# Nanobody design review: UPF0235 protein A4E68_00858

A leucine on a helix near the target's C-terminus was the landmark of this site, which also took in an N-terminal strand and nearby loops. The target was UPF0235 protein A4E68_00858 from Thermodesulfobacteriota, and the binder was a 124-residue nanobody. All structures and changes in binding were predicted, not measured.

Target sequence: MPTLTVRETDRGVAFQIRVLPRSSRCELAGLHGDALKIRITAPPVEGRANEECIRFLSSLLNVKKSDVAIAAGQKSKNKRVTVAGLTPGDILRAIPENFHDGE

Starting nanobody: QVQLQESGGGLVQAGGSLRLSCAASGRTSIINVMGWFRQAPGKEREFVATVAIRSNIMVYADFVKGRFTLSRDNAKNMVYLQMNSLKPEDTAVYYCGARPSKPGSRGASGFDYWGQGTQVTVSS

In silico complex, binder last:
Amino acid sequence: MPTLTVRETDRGVAFQIRVLPRSSRCELAGLHGDALKIRITAPPVEGRANEECIRFLSSLLNVKKSDVAIAAGQKSKNKRVTVAGLTPGDILRAIPENFHDGE
Amino acid sequence: QVQLQESGGGLVQAGGSLRLSCAASGRTSIINVMGWFRQAPGKEREFVATVAIRSNIMVYADFVKGRFTLSRDNAKNMVYLQMNSLKPEDTAVYYCGARPSKPGSRGASGFDYWGQGTQVTVSS
Repeated sequence: MPTLTVRETDRGVAFQIRVLPRSSRCELAGLHGDALKIRITAPPVEGRANEECIRFLSSLLNVKKSDVAIAAGQKSKNKRVTVAGLTPGDILRAIPENFHDGE
Repeated sequence: QVQLQESGGGLVQAGGSLRLSCAASGRTSIINVMGWFRQAPGKEREFVATVAIRSNIMVYADFVKGRFTLSRDNAKNMVYLQMNSLKPEDTAVYYCGARPSKPGSRGASGFDYWGQGTQVTVSS
């Protein structure tokens, strides 16, 4: 069963994302393994994909872009994200209860 | 309306492992979040790990640092806590908690249902 693991950190929270580039829309796409799957429109070029992920996550979580960082995996579809100033409960509230891992 | 029963506690040496289990019964359809808290003597009960039942999002406290893993059985009424690399400071009574199904209706302190607790003792 796919899951999303959210870890509390000193400054906020950390979790994994799996990026699906070159999609028609920027959107949540369920879970993949232990990661939040995200579609982005950008091609898989490091700077553009990461910028779009940060923009999407900051909007989804209602924080400043500067609060969102790609802590690892800048060149990978599998990225570790940190978000300053949030609790794990804020993540639970921001993500729909009924979305599913899948197509 | 919901009953929670913990099991799996015990005495282990530092570096050892234990697996805690929590069975929920009664009106379990109202449960939105289940998970584990712990309380050491003289300290406040502290968050360890929880799972949001419908979304399957699992949340861990900072001190866990990957040593504990929360999991669920196919029956959504069971949660487990696999505790590895145990340290003396993990010594506490571990409580299973459950939060009702109303999303966003509770603050950070807000679990309504609790088990009786299971003792975990880690010797040095």

Numbering ran sequentially along each chain, not by an antibody scheme. Each round mutated the incumbent, the best design so far, and was judged against it.

## Round 1: V59T

With V59T built into CDR2, the nanobody was predicted to be a looser partner. Threonine kept valine's branched shape but replaced a methyl with a hydroxyl. Neither the start nor the variant could be placed reliably on the target, so contacts could not explain the loss.

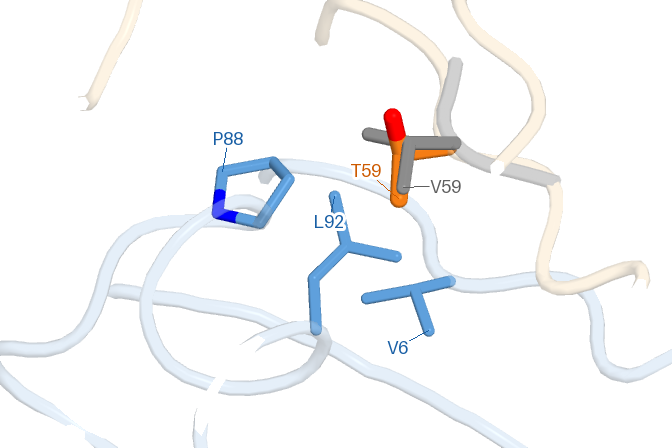
V59T near target Val6, Pro88 and Leu92, with the old side chain gray, the new one orange and target residues blue. These views use one predicted model apiece and draw its polar contacts as dashes; the text goes by what most predictions agree on, which may be fewer bonds.

## Round 2: S55T+N56S+V59Y

When it came to S55T+N56S+V59Y, predicted binding got worse. CDR2 gained a branch at 55, a shorter side chain at 56 and a phenol at 59. The docking stayed uncertain, and no single mutation could be blamed.

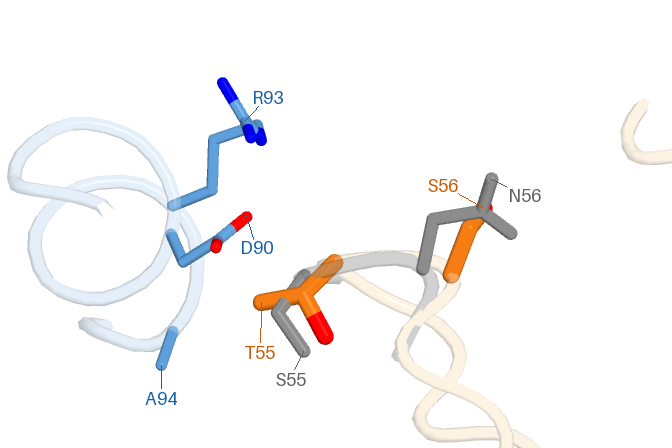
S55T and N56S near target Asp90, Arg93 and Ala94, with the old binder laid onto the new pose.

## Round 3: R54K

Next to the incumbent, the R54K variant was computed to bind less well. This CDR2 mutation kept the positive charge but traded a guanidinium for an amine. No dependable complex showed why that mattered.

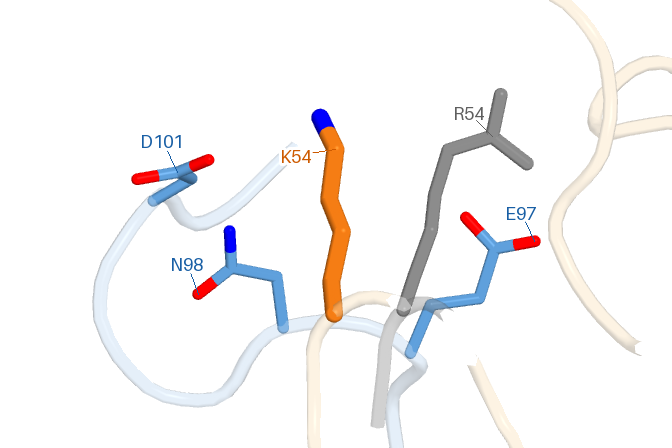
R54K near target Glu97, Asn98 and Asp101.

## Round 4: K102R

Predicted binding under K102R was impaired. Arginine offered CDR3 more hydrogen-bond donors at the same charge, but the nanobody still had no settled position on the target.

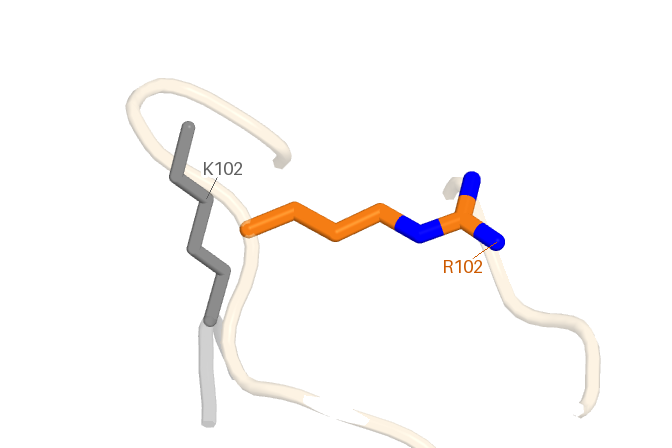
K102R, with the old binder laid onto the new pose and no target residue close enough to draw.

## Round 5: V59Q

There was reason to expect weaker binding from V59Q. As with threonine, a polar residue fared worse than valine. That suggested a preference for hydrocarbon at 59, though no trustworthy contacts backed the idea.

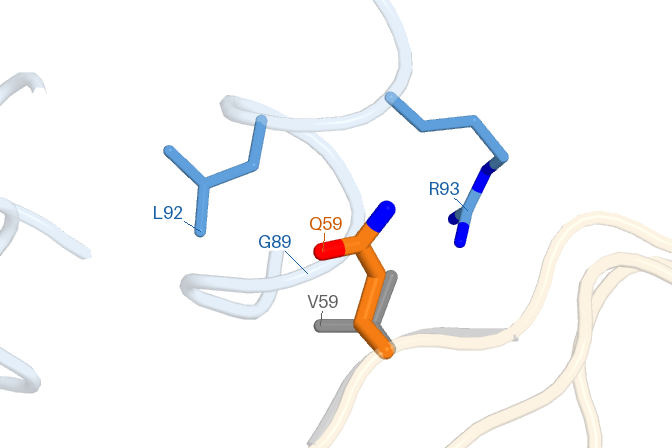
V59Q near target Gly89, Leu92 and Arg93, with the old binder laid onto the new pose.

## Round 6: N56G

Introducing N56G brought a decline in predicted binding. Glycine removed an amide and may have loosened CDR2, but the interface remained undefined.

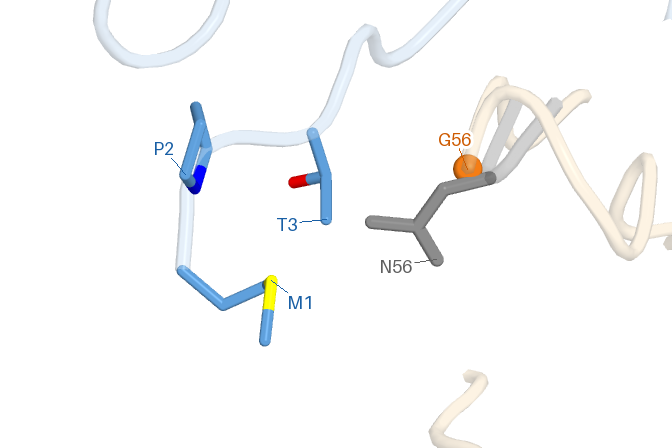
N56G near target Met1, Pro2 and Thr3.

## Round 7: S55L

With S55L engineered in, the nanobody was modelled as a weaker partner. Replacing a small hydroxyl side chain with a branched hydrophobic one produced no credible docking, and the starting design remained the incumbent.

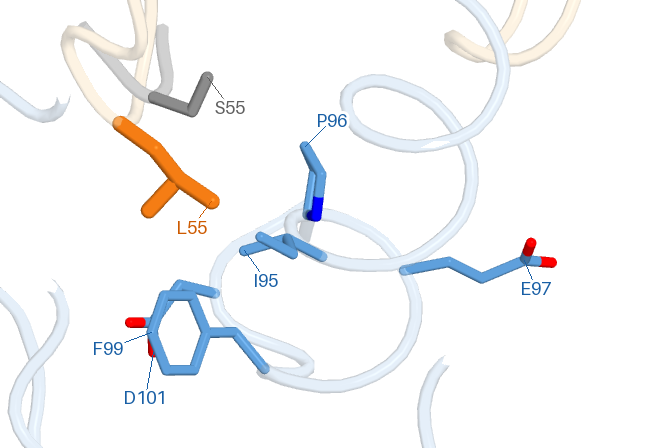
S55L near target Ile95, Pro96, Glu97 and Phe99.

## Round 8: K102R+S105T+R106M

As for K102R+S105T+R106M, predicted binding got far better, and this CDR3 variant became the incumbent. The nanobody now had a well-defined place on the target. Its Arg102 lay against target Glu97 and formed a salt bridge, its Met106 rested on Gly89 and Leu92 of the target helix, and its Thr105 made no consistent contact.

Methionine plausibly suited that nonpolar stretch better than a charged arginine. Still, K102R alone had been unfavorable and the other two mutations were not isolated, so the credit belonged to the set.

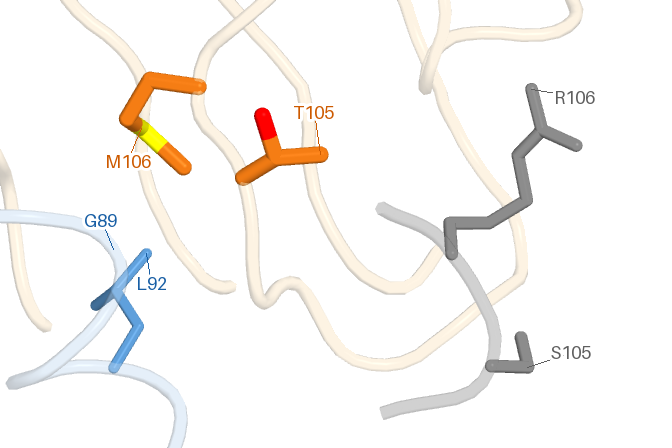
R106M and S105T with target Gly89 and Leu92, the old binder laid onto the new pose.

## Round 9: V59F

Compared with the incumbent, the V59F variant was predicted to bind far better, and it was carried forward. Binder Val59 had touched Val6 on the target strand and Pro88 and Leu92 on the helix. Phenylalanine kept those contacts and also reached target Ile91, probably filling the hydrophobic space between strand and helix more completely. The gain came even though binder Ile57 and Pro103 lost contact with target Leu92.

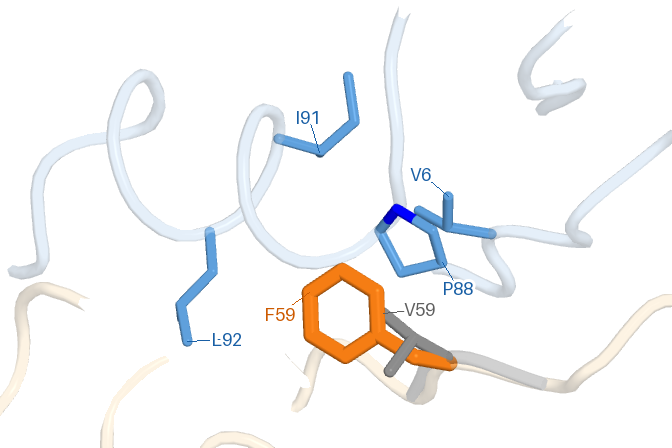
V59F among target Val6, Pro88, Ile91 and Leu92.

## Round 10: A52P

Computed binding under A52P was severely impaired. Ala52 in CDR2 had only grazed target Leu92, yet with proline the nanobody could no longer be placed reliably. Proline's ring restricts the backbone and removes its amide hydrogen, so it may have distorted the loop.

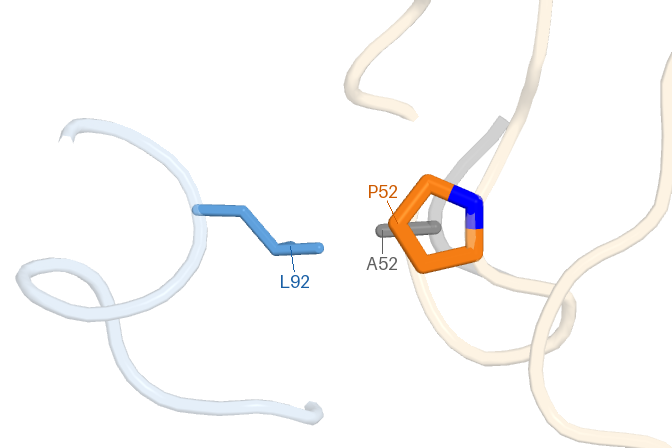
A52P beside target Leu92.

## Round 11: G104I

There was reason to expect much weaker binding from G104I. Gly104 in CDR3 had just brushed target Gly89 and Arg93, and with isoleucine the defined docking was lost. There may have been no room for a branched side chain, or the loop may have needed glycine's backbone freedom.

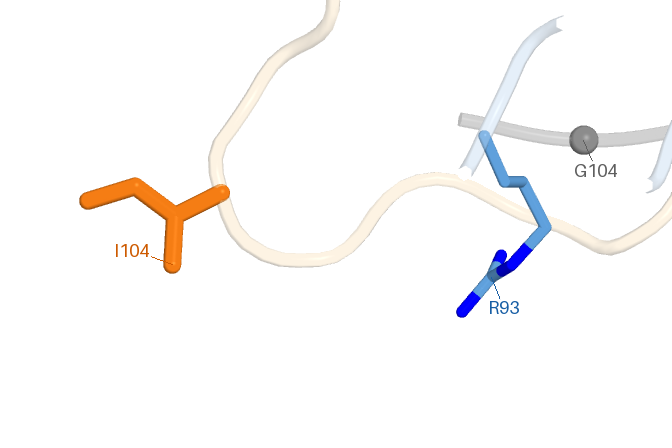
G104I near target Arg93, with the variant laid onto the earlier design's pose.

## Round 12: S55M

Introducing S55M gave an improvement in predicted binding and a new incumbent. Binder Ser55 had made only glancing contact with target Leu31 and Phe99. Methionine nestled against target Leu92, Ile95, Glu97 and Phe99, while binder Asn56 gained contact with target Thr3.

A long, flexible side chain seemed to fit this largely hydrophobic patch. Leucine had been unfavorable here in round 7, so either shape mattered or the benefit depended on the mutations adopted since.

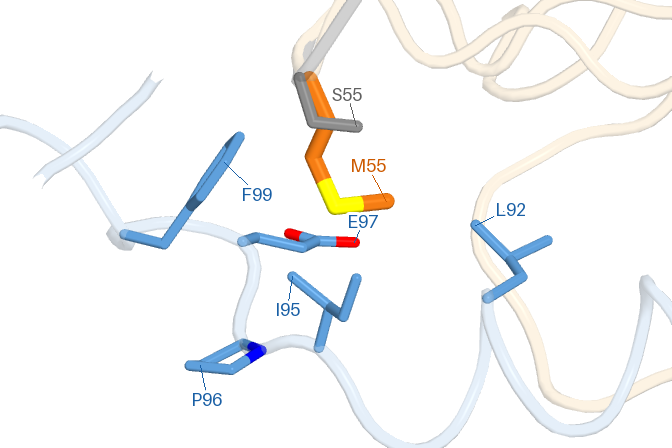
S55M among target Leu92, Ile95, Pro96, Glu97 and Phe99.

## Round 13: N56Y

With N56Y built in, the nanobody was predicted to be an essentially unchanged partner, and the incumbent stayed. Binder Asn56 had lain against target Met1 and Thr3, hydrogen bonding to Thr3 and the backbone of Pro2. Tyrosine retained only the Met1 contact and a main-chain hydrogen bond with target Leu4. Perhaps the ring's packing offset the lost bonds, or those bonds had contributed little.

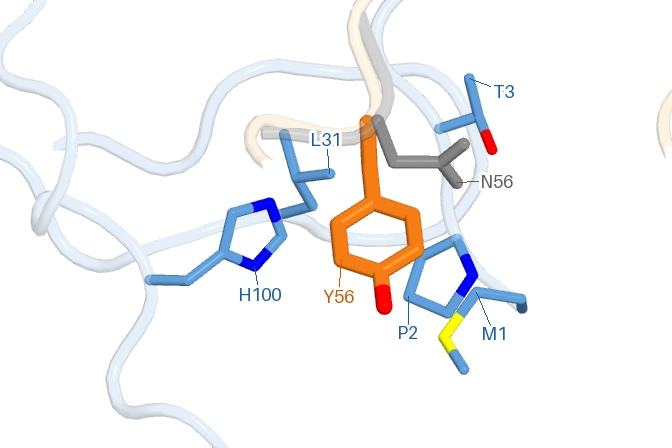
N56Y near target Met1, Pro2, Thr3, Leu31 and His100.

## Round 14: M106Q

When it came to M106Q, modelled binding got worse. Binder Met106 by then rested on target Pro88, whereas glutamine touched Gly89 instead. The two side chains were similar in length, so the likely cost was exchanging nonpolar contact with the proline ring for a polar amide beside the helix.

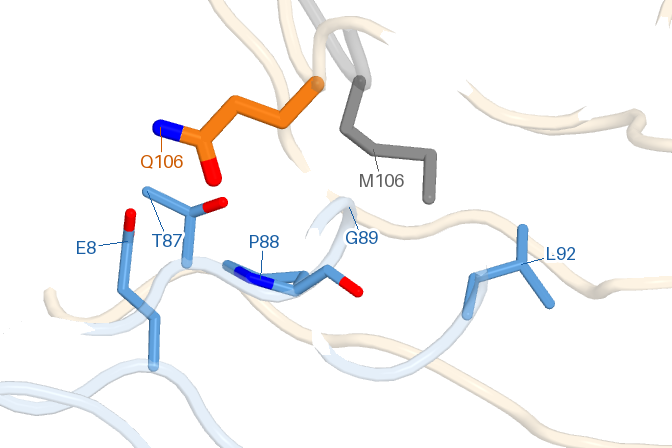
M106Q near target Glu8, Thr87, Pro88, Gly89 and Leu92.

## Round 15: A52M+I57M+F59L

Next to the incumbent, the A52M+I57M+F59L variant was predicted to bind far worse, and its placement became uncertain. Binder Ala52 had skimmed target Leu92, Ile57 had sat against target Leu4 and Ile95, and Phe59 had engaged target Val6, Pro88, Ile91 and Leu92. All three replacements were hydrophobic, which suggested that this surface also demanded the appropriate shape. Their separate effects remained unknown.

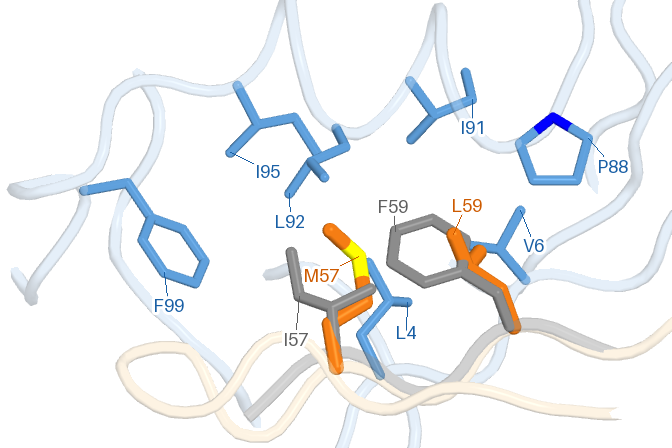
F59L and I57M near target Leu4, Val6, Pro88, Ile91, Leu92 and Ile95, with the variant laid onto the earlier design's pose.

## Round 16: N56A

Predicted binding under N56A was impaired. Alanine kept the main-chain bond with target Leu4 but gave up asparagine's contacts with target Met1, Pro2 and Thr3. Binder Met55 also lost touch with target Leu92. Since tyrosine had been tolerated, reaching the target's N-terminus may have mattered more than the amide's hydrogen bonds.

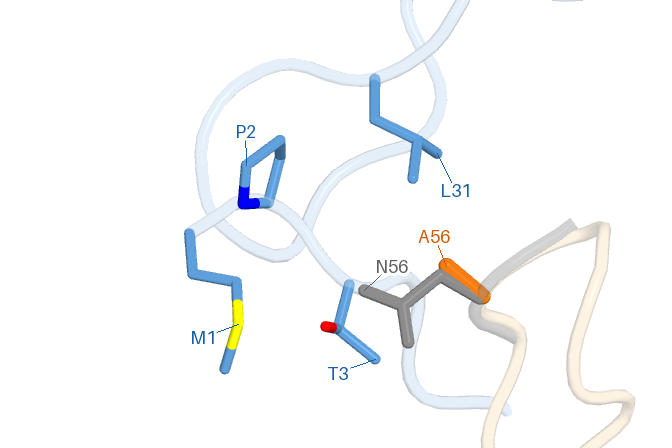
N56A near target Met1, Pro2, Thr3 and Leu31.

## Final design: S55M+V59F+K102R+S105T+R106M

The round 12 design was the best overall, predicted to bind far better than the start and with a confidently modelled interface.

Final sequence: QVQLQESGGGLVQAGGSLRLSCAASGRTSIINVMGWFRQAPGKEREFVATVAIRMNIMFYADFVKGRFTLSRDNAKNMVYLQMNSLKPEDTAVYYCGARPSRPGTMGASGFDYWGQGTQVTVSS

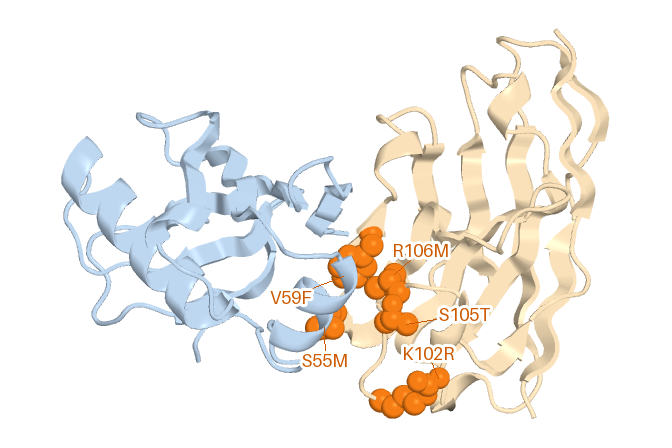
The final complex, with the target pale blue, the binder pale orange and side chains that differ from the start as orange spheres.

## What this target wants from a binder

The predictions favored a binder that paired with the target's N-terminal strand and covered the hydrophobic surface beside it. Binder Asn56, Met58 and Tyr60 made main-chain hydrogen bonds along target Leu4, Val6 and Glu8. From the framework, Asp62 met target Glu8 and Thr9, and Phe47 met target Pro88.

The favored binder side chains were phenylalanine at 59 between strand and helix, methionine at 55 against target Leu92, Ile95 and Phe99, and methionine at 106 on target Pro88. Position 56 accepted asparagine or tyrosine, both able to reach target Met1. Binder Ile57 bridged target Leu4 and Ile95 but was never varied alone. Binder Arg102's salt bridge was not among the final contacts, leaving its value uncertain.

The predictions argued against proline at 52, isoleucine in place of Gly104, glutamine at 106, very small residues at 56, and reshaping 52, 57 and 59 together. Polar residues at 59 were also disfavored, though they were tried only on the starting design.